# Nanobody variants against a HIRAN domain-containing protein

The target is a HIRAN domain-containing protein from Gammaproteobacteria.

Target sequence: MLLQESPLAGYQYHRAPGIWQFLQIGETLRLRREPANRYDRNAISVWFKNEHLGYVPRSENRTLAQMMDRGELLEGRIVRLLEDDNPWRRIRFSVFLST

Starting nanobody (both chains are numbered sequentially): QVQLVESGGGLVQPGGSLRLSCVDSRSTISDYATNWYRQAPGKERELVAALGIDGYENYADSVKGRFTISRDNAKNTVYLQMRDLKPEDTAVYYCNLQNDNDDEDGPWGQGTQVTVSS

Here is the predicted structure of the unmutated complex.
């Protein structure tokens, strides 16, 4: 079940620039809860295989974090890739309840 | 309002070097990801370099091998070392500090002008 679509937060600070050529629309992304994150107790990191790409935006993560904390299984999927000078516009992904 | 101060710009000949500095009197820079952006007349602001909290460095293709982002935690200062400067590097340069899980646009300071001209 589709829950939301979001831009990837923090693109320029993590591994996505170094692996850009390997990212494709439709690829599965893993979501990882970071309840001990110093900056956001609702933090959810976004991963392609073992590469940390960034985060679910802080402004959009509260409901997803609560669902994951209850034990619900969520996954992401790349829905948009743009070679854009603005890092905020480079990657968009959907979040699904995987059941 | 804006508490970031960029400095170190100036007029330099092609092939020259400059080191830009960025300080923030109210933040501990080691707690943040840091960026340098630039904006040339008539163009949009573009990312030049980024340094993650864990030290991961990213650069625009146009500056790779010539520019180095760094920080000095003891001086609470972020640097952009620019070498082999070219006319196309002429721009106002801006720094900012971000959490590495944010996607904010700004806030921006006044920047520091770099002009590369014969």
């Amino acid at each position: 079940m589709l829950l939301q679509e979001s831009p990837l937060a923090g693109y320029q600070y993590h591994r996505a620039p170094g692996i850009w050529q390997f990212l494709q629309i439709g690829e599965t992304l893993r979501l990882r809860r970071e309840p001990a994150n110093r900056y956001d107790r609702n933090a959810i990191s976004v991963w392609f295989k073992n590469e940390h790409l960034g985060y679910v935006p802080r402004s959009e993560n509260r409901t997803l974090a609560q669902m994951m904390d209850r034990g619900e299984l969520l996954e992401g999927r790349i829905v948009r890739l743009l070679e854009d000078d603005n890092p905020w516009r480079r990657i968009r992904f959907s979040v699904f309840l995987s059941t | 309002q804006v508490q970031l101060v960029e400095s170190g710009g100036g007029l330099v000949q092609p092939g020259g070097s400059l080191r830009l500095s960025c300080v923030d009197s109210r933040s501990t820079i080691s707690d943040y990801a840091t960026n340098w952006y630039r904006q040339a007349p008539g163009k949009e602001r573009e990312l030049v370099a980024a340094l993650g909290i864990d030290g991961y460095e990213n650069y625009a293709d146009s500056v790779k091998g010539r520019f180095t982002i760094s920080r000095d935690n003891a001086k609470n200062t972020v640097y952009l070392q620019m070498r082999d400067l070219k006319p196309e590097d002429t721009a106002v340069y801006y720094c900012n500090l971000q959490n590495d899980n944010d996607d904010e646009d700004g806030p921006w300071g006044q920047g520091t002008q770099v002009t590369v001209s014969s």

All structures and binding outcomes here are computed predictions, with no experimental measurements behind them.

## CDR3 and its neighboring loops

In our computational screen, A33P+D100P+N101F is predicted to weaken binding greatly. In the starting design, binder A33 (CDR1) and D100 (CDR3) rest on target Y13, and binder N101 on target Y55. D100 also contacts target H14, including through a backbone hydrogen bond. The variant yields no reliable pose. Proline restricts the backbone and removes its NH, which may disturb CDR3, but no mutation can be singled out.

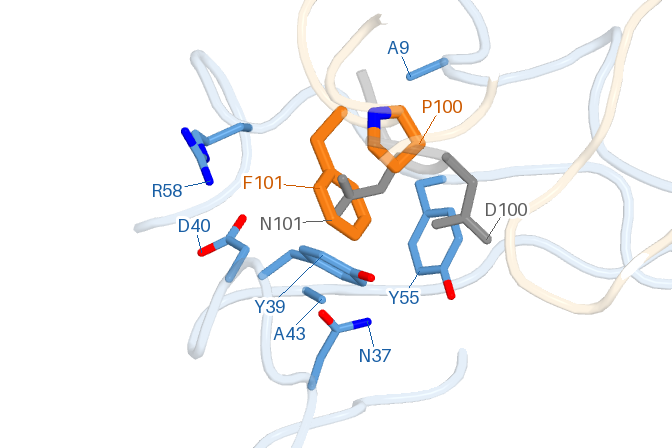
Binder N101F and D100P near target Y39, Y55 and R58, with old side chains gray, new ones orange and target residues blue. In every panel, a dashed line is a polar contact in that particular model; only those that persist from model to model count as bonds in the text.

The N58Q+D103F variant is predicted to be a far weaker binder than the baseline, still the starting design. Binder N58 (CDR2) hydrogen-bonds to the backbone of target Q12 and touches P17, while binder D103 (CDR3) lies against target A9 and W88. Again the complex cannot be modelled with confidence. Both replacements are larger, so crowding at either site is possible.

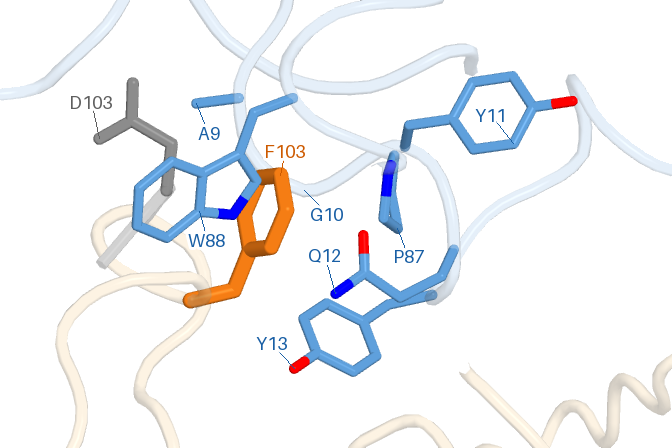
Binder D103F, laid onto the earlier design's pose, near target A9 and W88.

The N99S+D100E+D103V variant, built from the same baseline, is predicted to be the stronger binder. Binder residue 99 trades contact with target Y39 for a hydrogen bond to target R58. The longer E100 keeps target Y13, hydrogen-bonds to H14, reaches Y55 and pairs its backbone with G10. V103 lies against target A9, P57 and W88, a nonpolar patch that plausibly suits valine better than aspartate. Elsewhere, binder N35, Y37 and N101 gain contacts with target Q12, W88 and D40, respectively. The three mutations share the credit and form the new baseline.

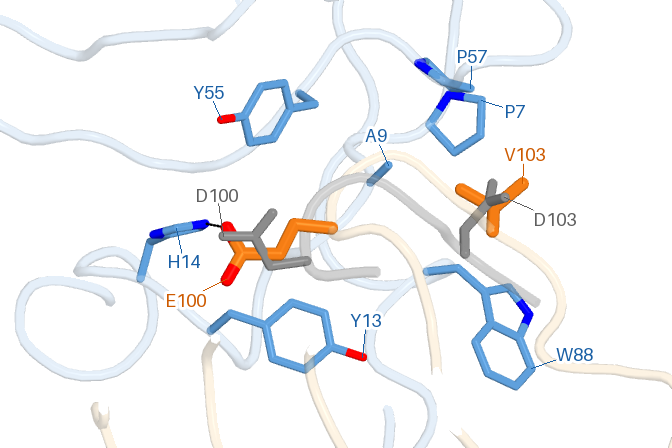
Binder D100E and D103V among target A9, Y13, H14, Y55, P57 and W88.

For the T34R+S99A variant, predicted affinity relative to the baseline stays about level. Binder residue 34 (CDR1) only grazes target Y13 as either threonine or arginine. A99 gives up the hydrogen bond to target R58 and touches Y39 instead, while binder V103 loses target A9. The serine hydrogen bond therefore seems dispensable, unless the mutations offset each other. Neither is kept.

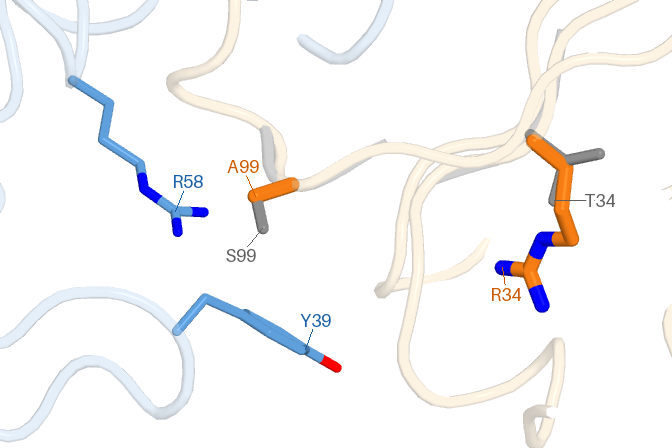
Binder S99A and T34R, with target Y39 and R58.

With A33P alone, predicted binding goes down. Alanine and proline both sit against target Y13, so the contacts do not explain the loss. The baseline keeps A33.

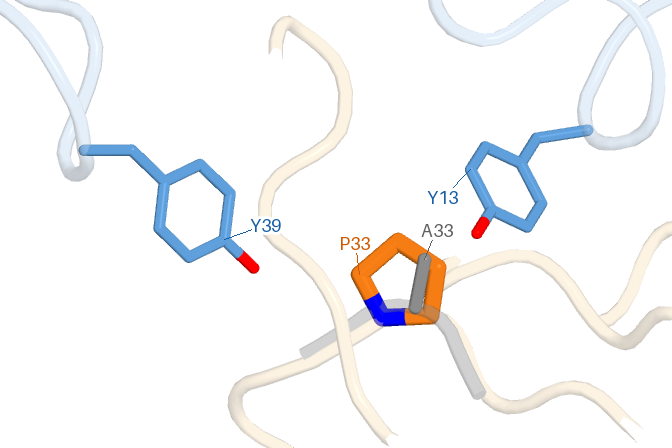
Binder A33P beside target Y13 and Y39.

Given N101F, the model expects improved binding. Binder N101 hydrogen-bonds to target D40 and touches Y55 and R58. Phenylalanine forfeits the D40 bond but settles against target N37, Y39 and Y55, retaining a backbone hydrogen bond with R58. An aromatic ring next to two tyrosines probably repays the lost polar contact. Binder V103 also gains target P7, although binder D31 loses its backbone bond to target Y39 and binder E100 leaves target Y55. N101F joins the baseline.

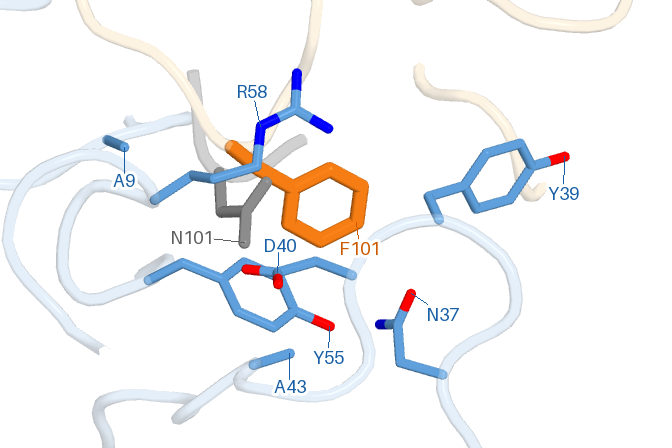
Binder N101F among target N37, Y39, D40, Y55 and R58.

## CDR2 position 58 and the acidic stretch of CDR3

In the screen, N58G is predicted to weaken binding sharply. In this baseline, binder N58 hydrogen-bonds to the backbone of target Q12 and H14 and lies against Q12 and P17. Glycine makes no lasting contact. Binder Y56 also loses target R15, and binder Q98 its hydrogen bond to target Y13. The short amide thus appears to anchor this side of the interface, and it stays.

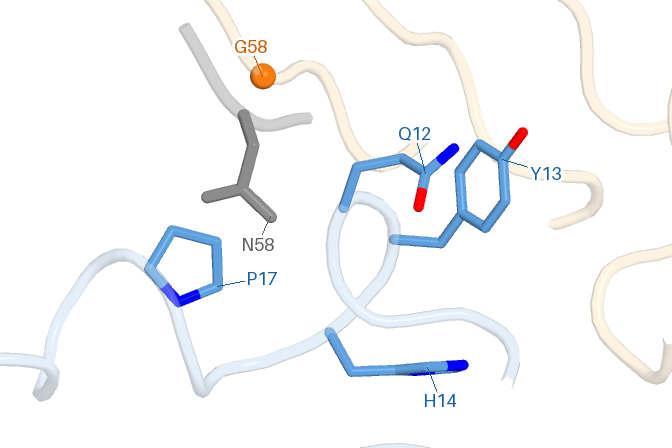
Binder N58G near target Q12, H14 and P17.

The N58Y+D105L variant is expected to bind more weakly than the baseline. Binder Y58 still covers target Q12 and P17 but lacks asparagine's bonds to the backbone. Neighboring binder Y56 exchanges target R15 for Y13 and the H14 backbone. In CDR3, L105 touches target W88 just as aspartate does. The missing hydrogen bonds are a plausible cost, but either mutation could be responsible, and both are dropped.

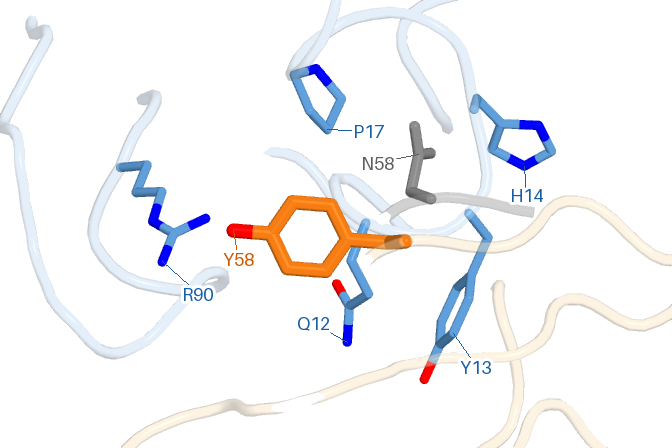
Binder N58Y near target Q12, H14 and P17.

Built from the same baseline, D102E+E104I is the weaker binder in prediction. Binder D102 forms a salt bridge with target R58. Glutamate, one carbon longer, instead hydrogen-bonds to target S59 and the R58 backbone, suggesting that reach matters as well as charge. Binder residue 104 hardly meets target W88 in either form, and binder N58 loses some contact with target Q12. The pair is not retained.

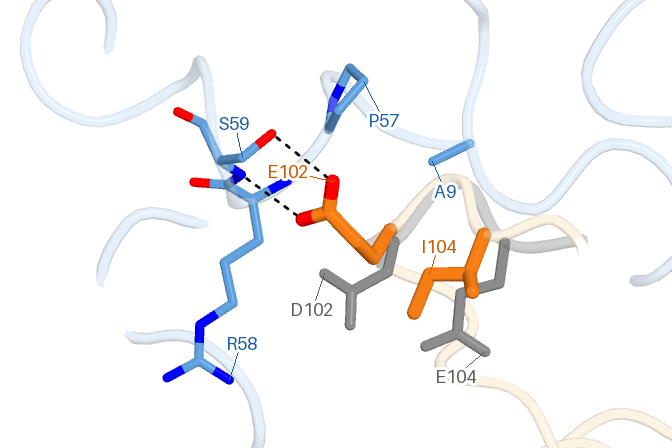
Binder D102E and E104I, with target P57, R58 and S59.

For D105N, computed affinity falls. The neutral amide still touches target W88, but binder V103 loses that tryptophan and binder Q98 loses its hydrogen bond to target Y13. The aspartate may help hold CDR3 in shape, and the baseline retains it.

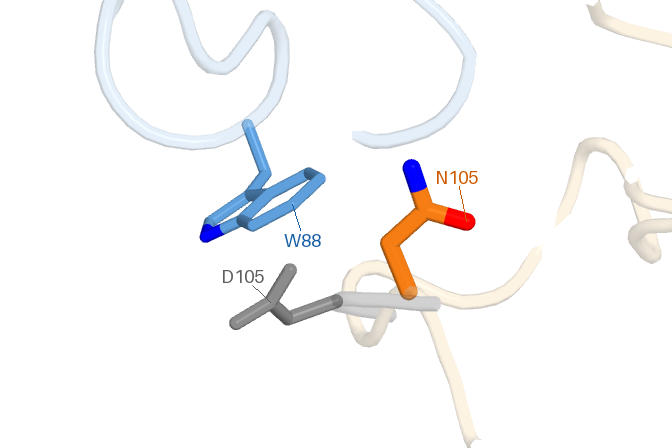
Binder D105N beside target W88.

## Loops facing target Y13, H14 and Y39

With A33P on the present baseline, predicted binding goes up. Binder residue 33 again rests on target Y13 before and after. Now, however, binder Q98 switches to a backbone hydrogen bond with target Y13, binder E100 regains target Y55, and binder F101 adds packing against target R58. Only N101F separates this baseline from the one in which A33P was unfavorable, so proline's benefit seems to depend on that phenylalanine. A33P is carried forward.

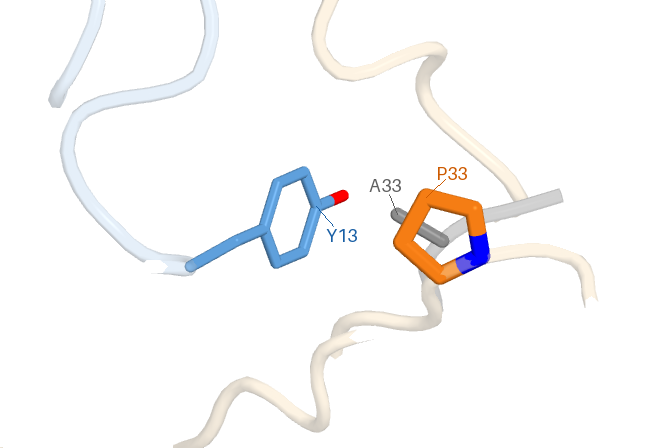
Binder A33P against target Y13.

Given I53L+Y56L, both in CDR2, the model expects better binding. Binder L53 contacts target Y39 as isoleucine does. Binder L56 keeps target H14 but gives up the tyrosine's contact with R15, and binder D31 now leans on target Y39. The leucines may fit these ring side chains better, though the contacts explain little and neither mutation is tested alone. Both enter the baseline.

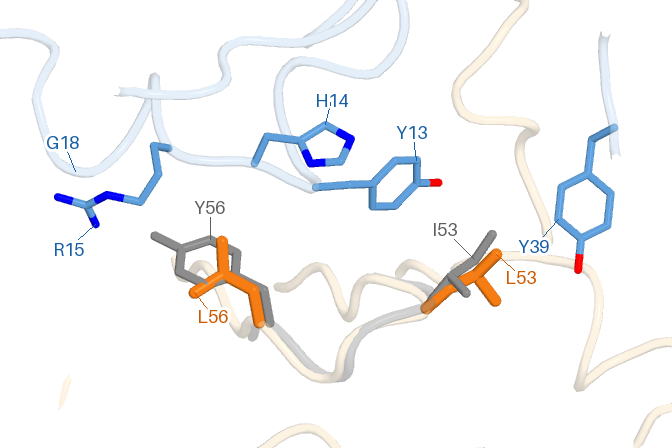
Binder Y56L and I53L, with target H14, R15 and Y39.

## CDR3 around target R58 and W88

The screen predicts that S99L weakens binding severely. Binder S99 hydrogen-bonds to target R58, whereas leucine only brushes R58 and Y13. Binder D31 trades its packing on target Y39 for a backbone bond. Because alanine, which also lacks the hydroxyl, is tolerated alongside T34R, bulk is a likelier cause than the missing bond. Serine stays.

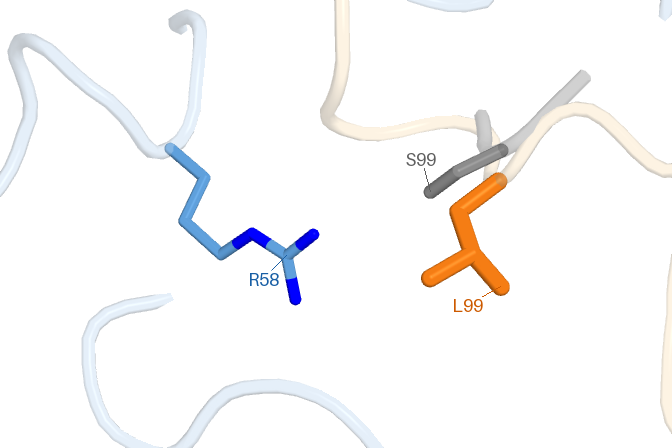
Binder S99L near target R58.

The L51Q+F101V+D102G variant is a weaker predicted binder than the baseline. Binder V101 keeps target Y39 and Y55 but lacks the ring's contacts with N37 and R58. G102 replaces the salt bridge to target R58 with a backbone hydrogen bond. Binder residue 51 (CDR2) remains marginal to target Y13, and binder N35 and Q98 lose hydrogen bonds to target Q12 and Y13, respectively. The smaller CDR3 side chains plausibly contribute, but the effects cannot be separated. None is kept.

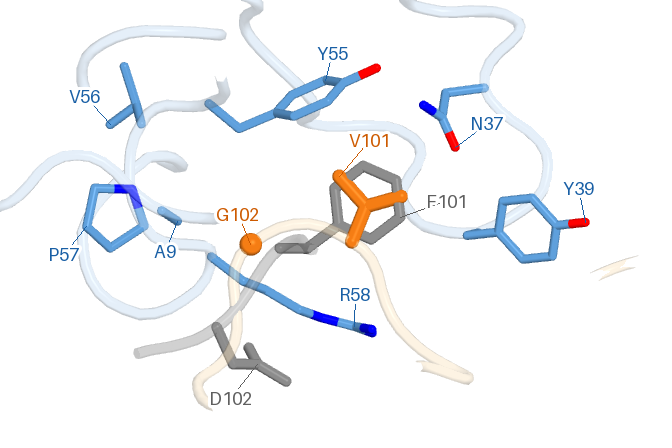
Binder F101V and D102G among target N37, Y39, Y55 and R58.

The P33V+T34Y+D102Q variant, made from the same baseline, is modelled as much the weaker binder. Binder V33 still meets target Y13, which residue 34 continues to skim. Neutral Q102 touches target R58 but cannot form a salt bridge. Binder Q98, S99 and E100 also lose interactions with target Y13, R58 and Y55, respectively. Removing both the proline and the charge may unsettle CDR3, although T34Y could contribute too. The baseline is unchanged.

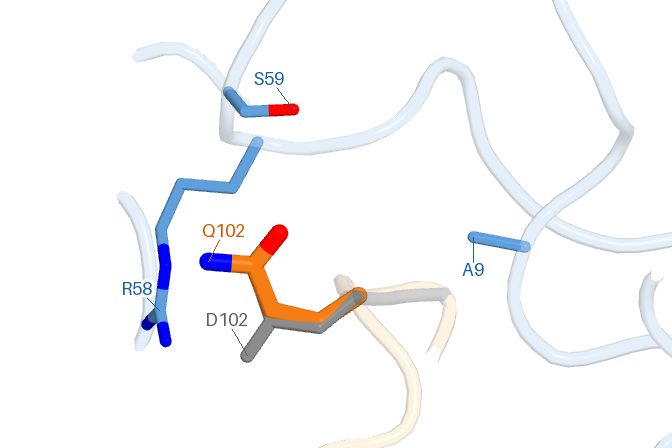
Binder D102Q near target R58 and S59.

For D105L alone, predicted affinity falls. Leucine touches target W88 as aspartate does, and the only contact lost is between binder D31 and target Y39, which hardly explains the result. Since asparagine also fares worse, the negative charge may matter here even without a salt bridge. D105 is retained.

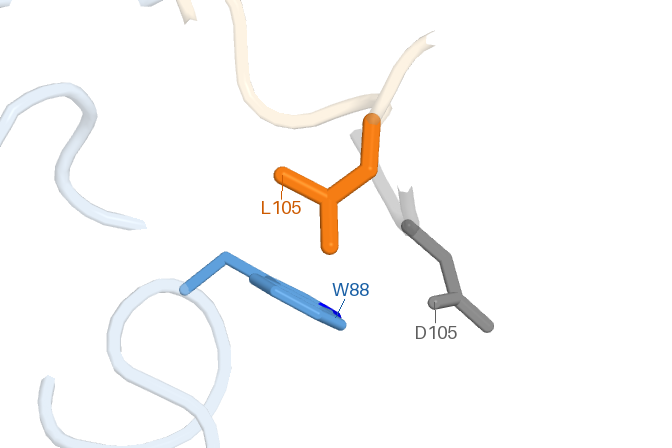
Binder D105L beside target W88.

## The interface as a whole

The best design carries A33P+I53L+Y56L+N99S+D100E+N101F+D103V. It is predicted to bind far better than the starting nanobody, with a confidently modelled interface.

Final sequence: QVQLVESGGGLVQPGGSLRLSCVDSRSTISDYPTNWYRQAPGKERELVAALGLDGLENYADSVKGRFTISRDNAKNTVYLQMRDLKPEDTAVYYCNLQSEFDVEDGPWGQGTQVTVSS

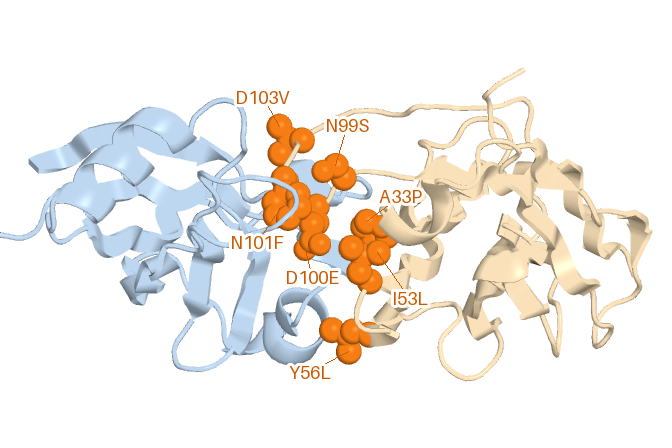
The whole final complex, with the target pale blue, the binder pale orange and side chains that differ from the start as orange spheres.

The predictions favor a binder that covers the target's exposed rings while keeping a few short polar side chains. In CDR3, they favor aromatic F101 against target Y39 and Y55, and a small residue at binder position 99. Binder E100, spanning target G10, Y13, H14 and Y55, and compact, nonpolar V103, on target P7, A9 and W88, are favored as part of a group. Aspartate is preferred at binder 105 beside target W88, and probably at binder 102 for its salt bridge to target R58, though 102 is never changed alone.

In CDR2, the predictions favor N58 for its hydrogen bonds to the backbone of target Q12 and H14, along with the leucine pair at 53 and 56 facing target Y39 and H14. In CDR1, they favor proline at 33 against target Y13, but only with F101 present.

They disfavor stripping the amide from binder 58, placing a bulky residue such as leucine at 99, and neutralizing D105. Proline at 100 and phenylalanine at 103 also warrant caution, although each appears only in combination with other mutations.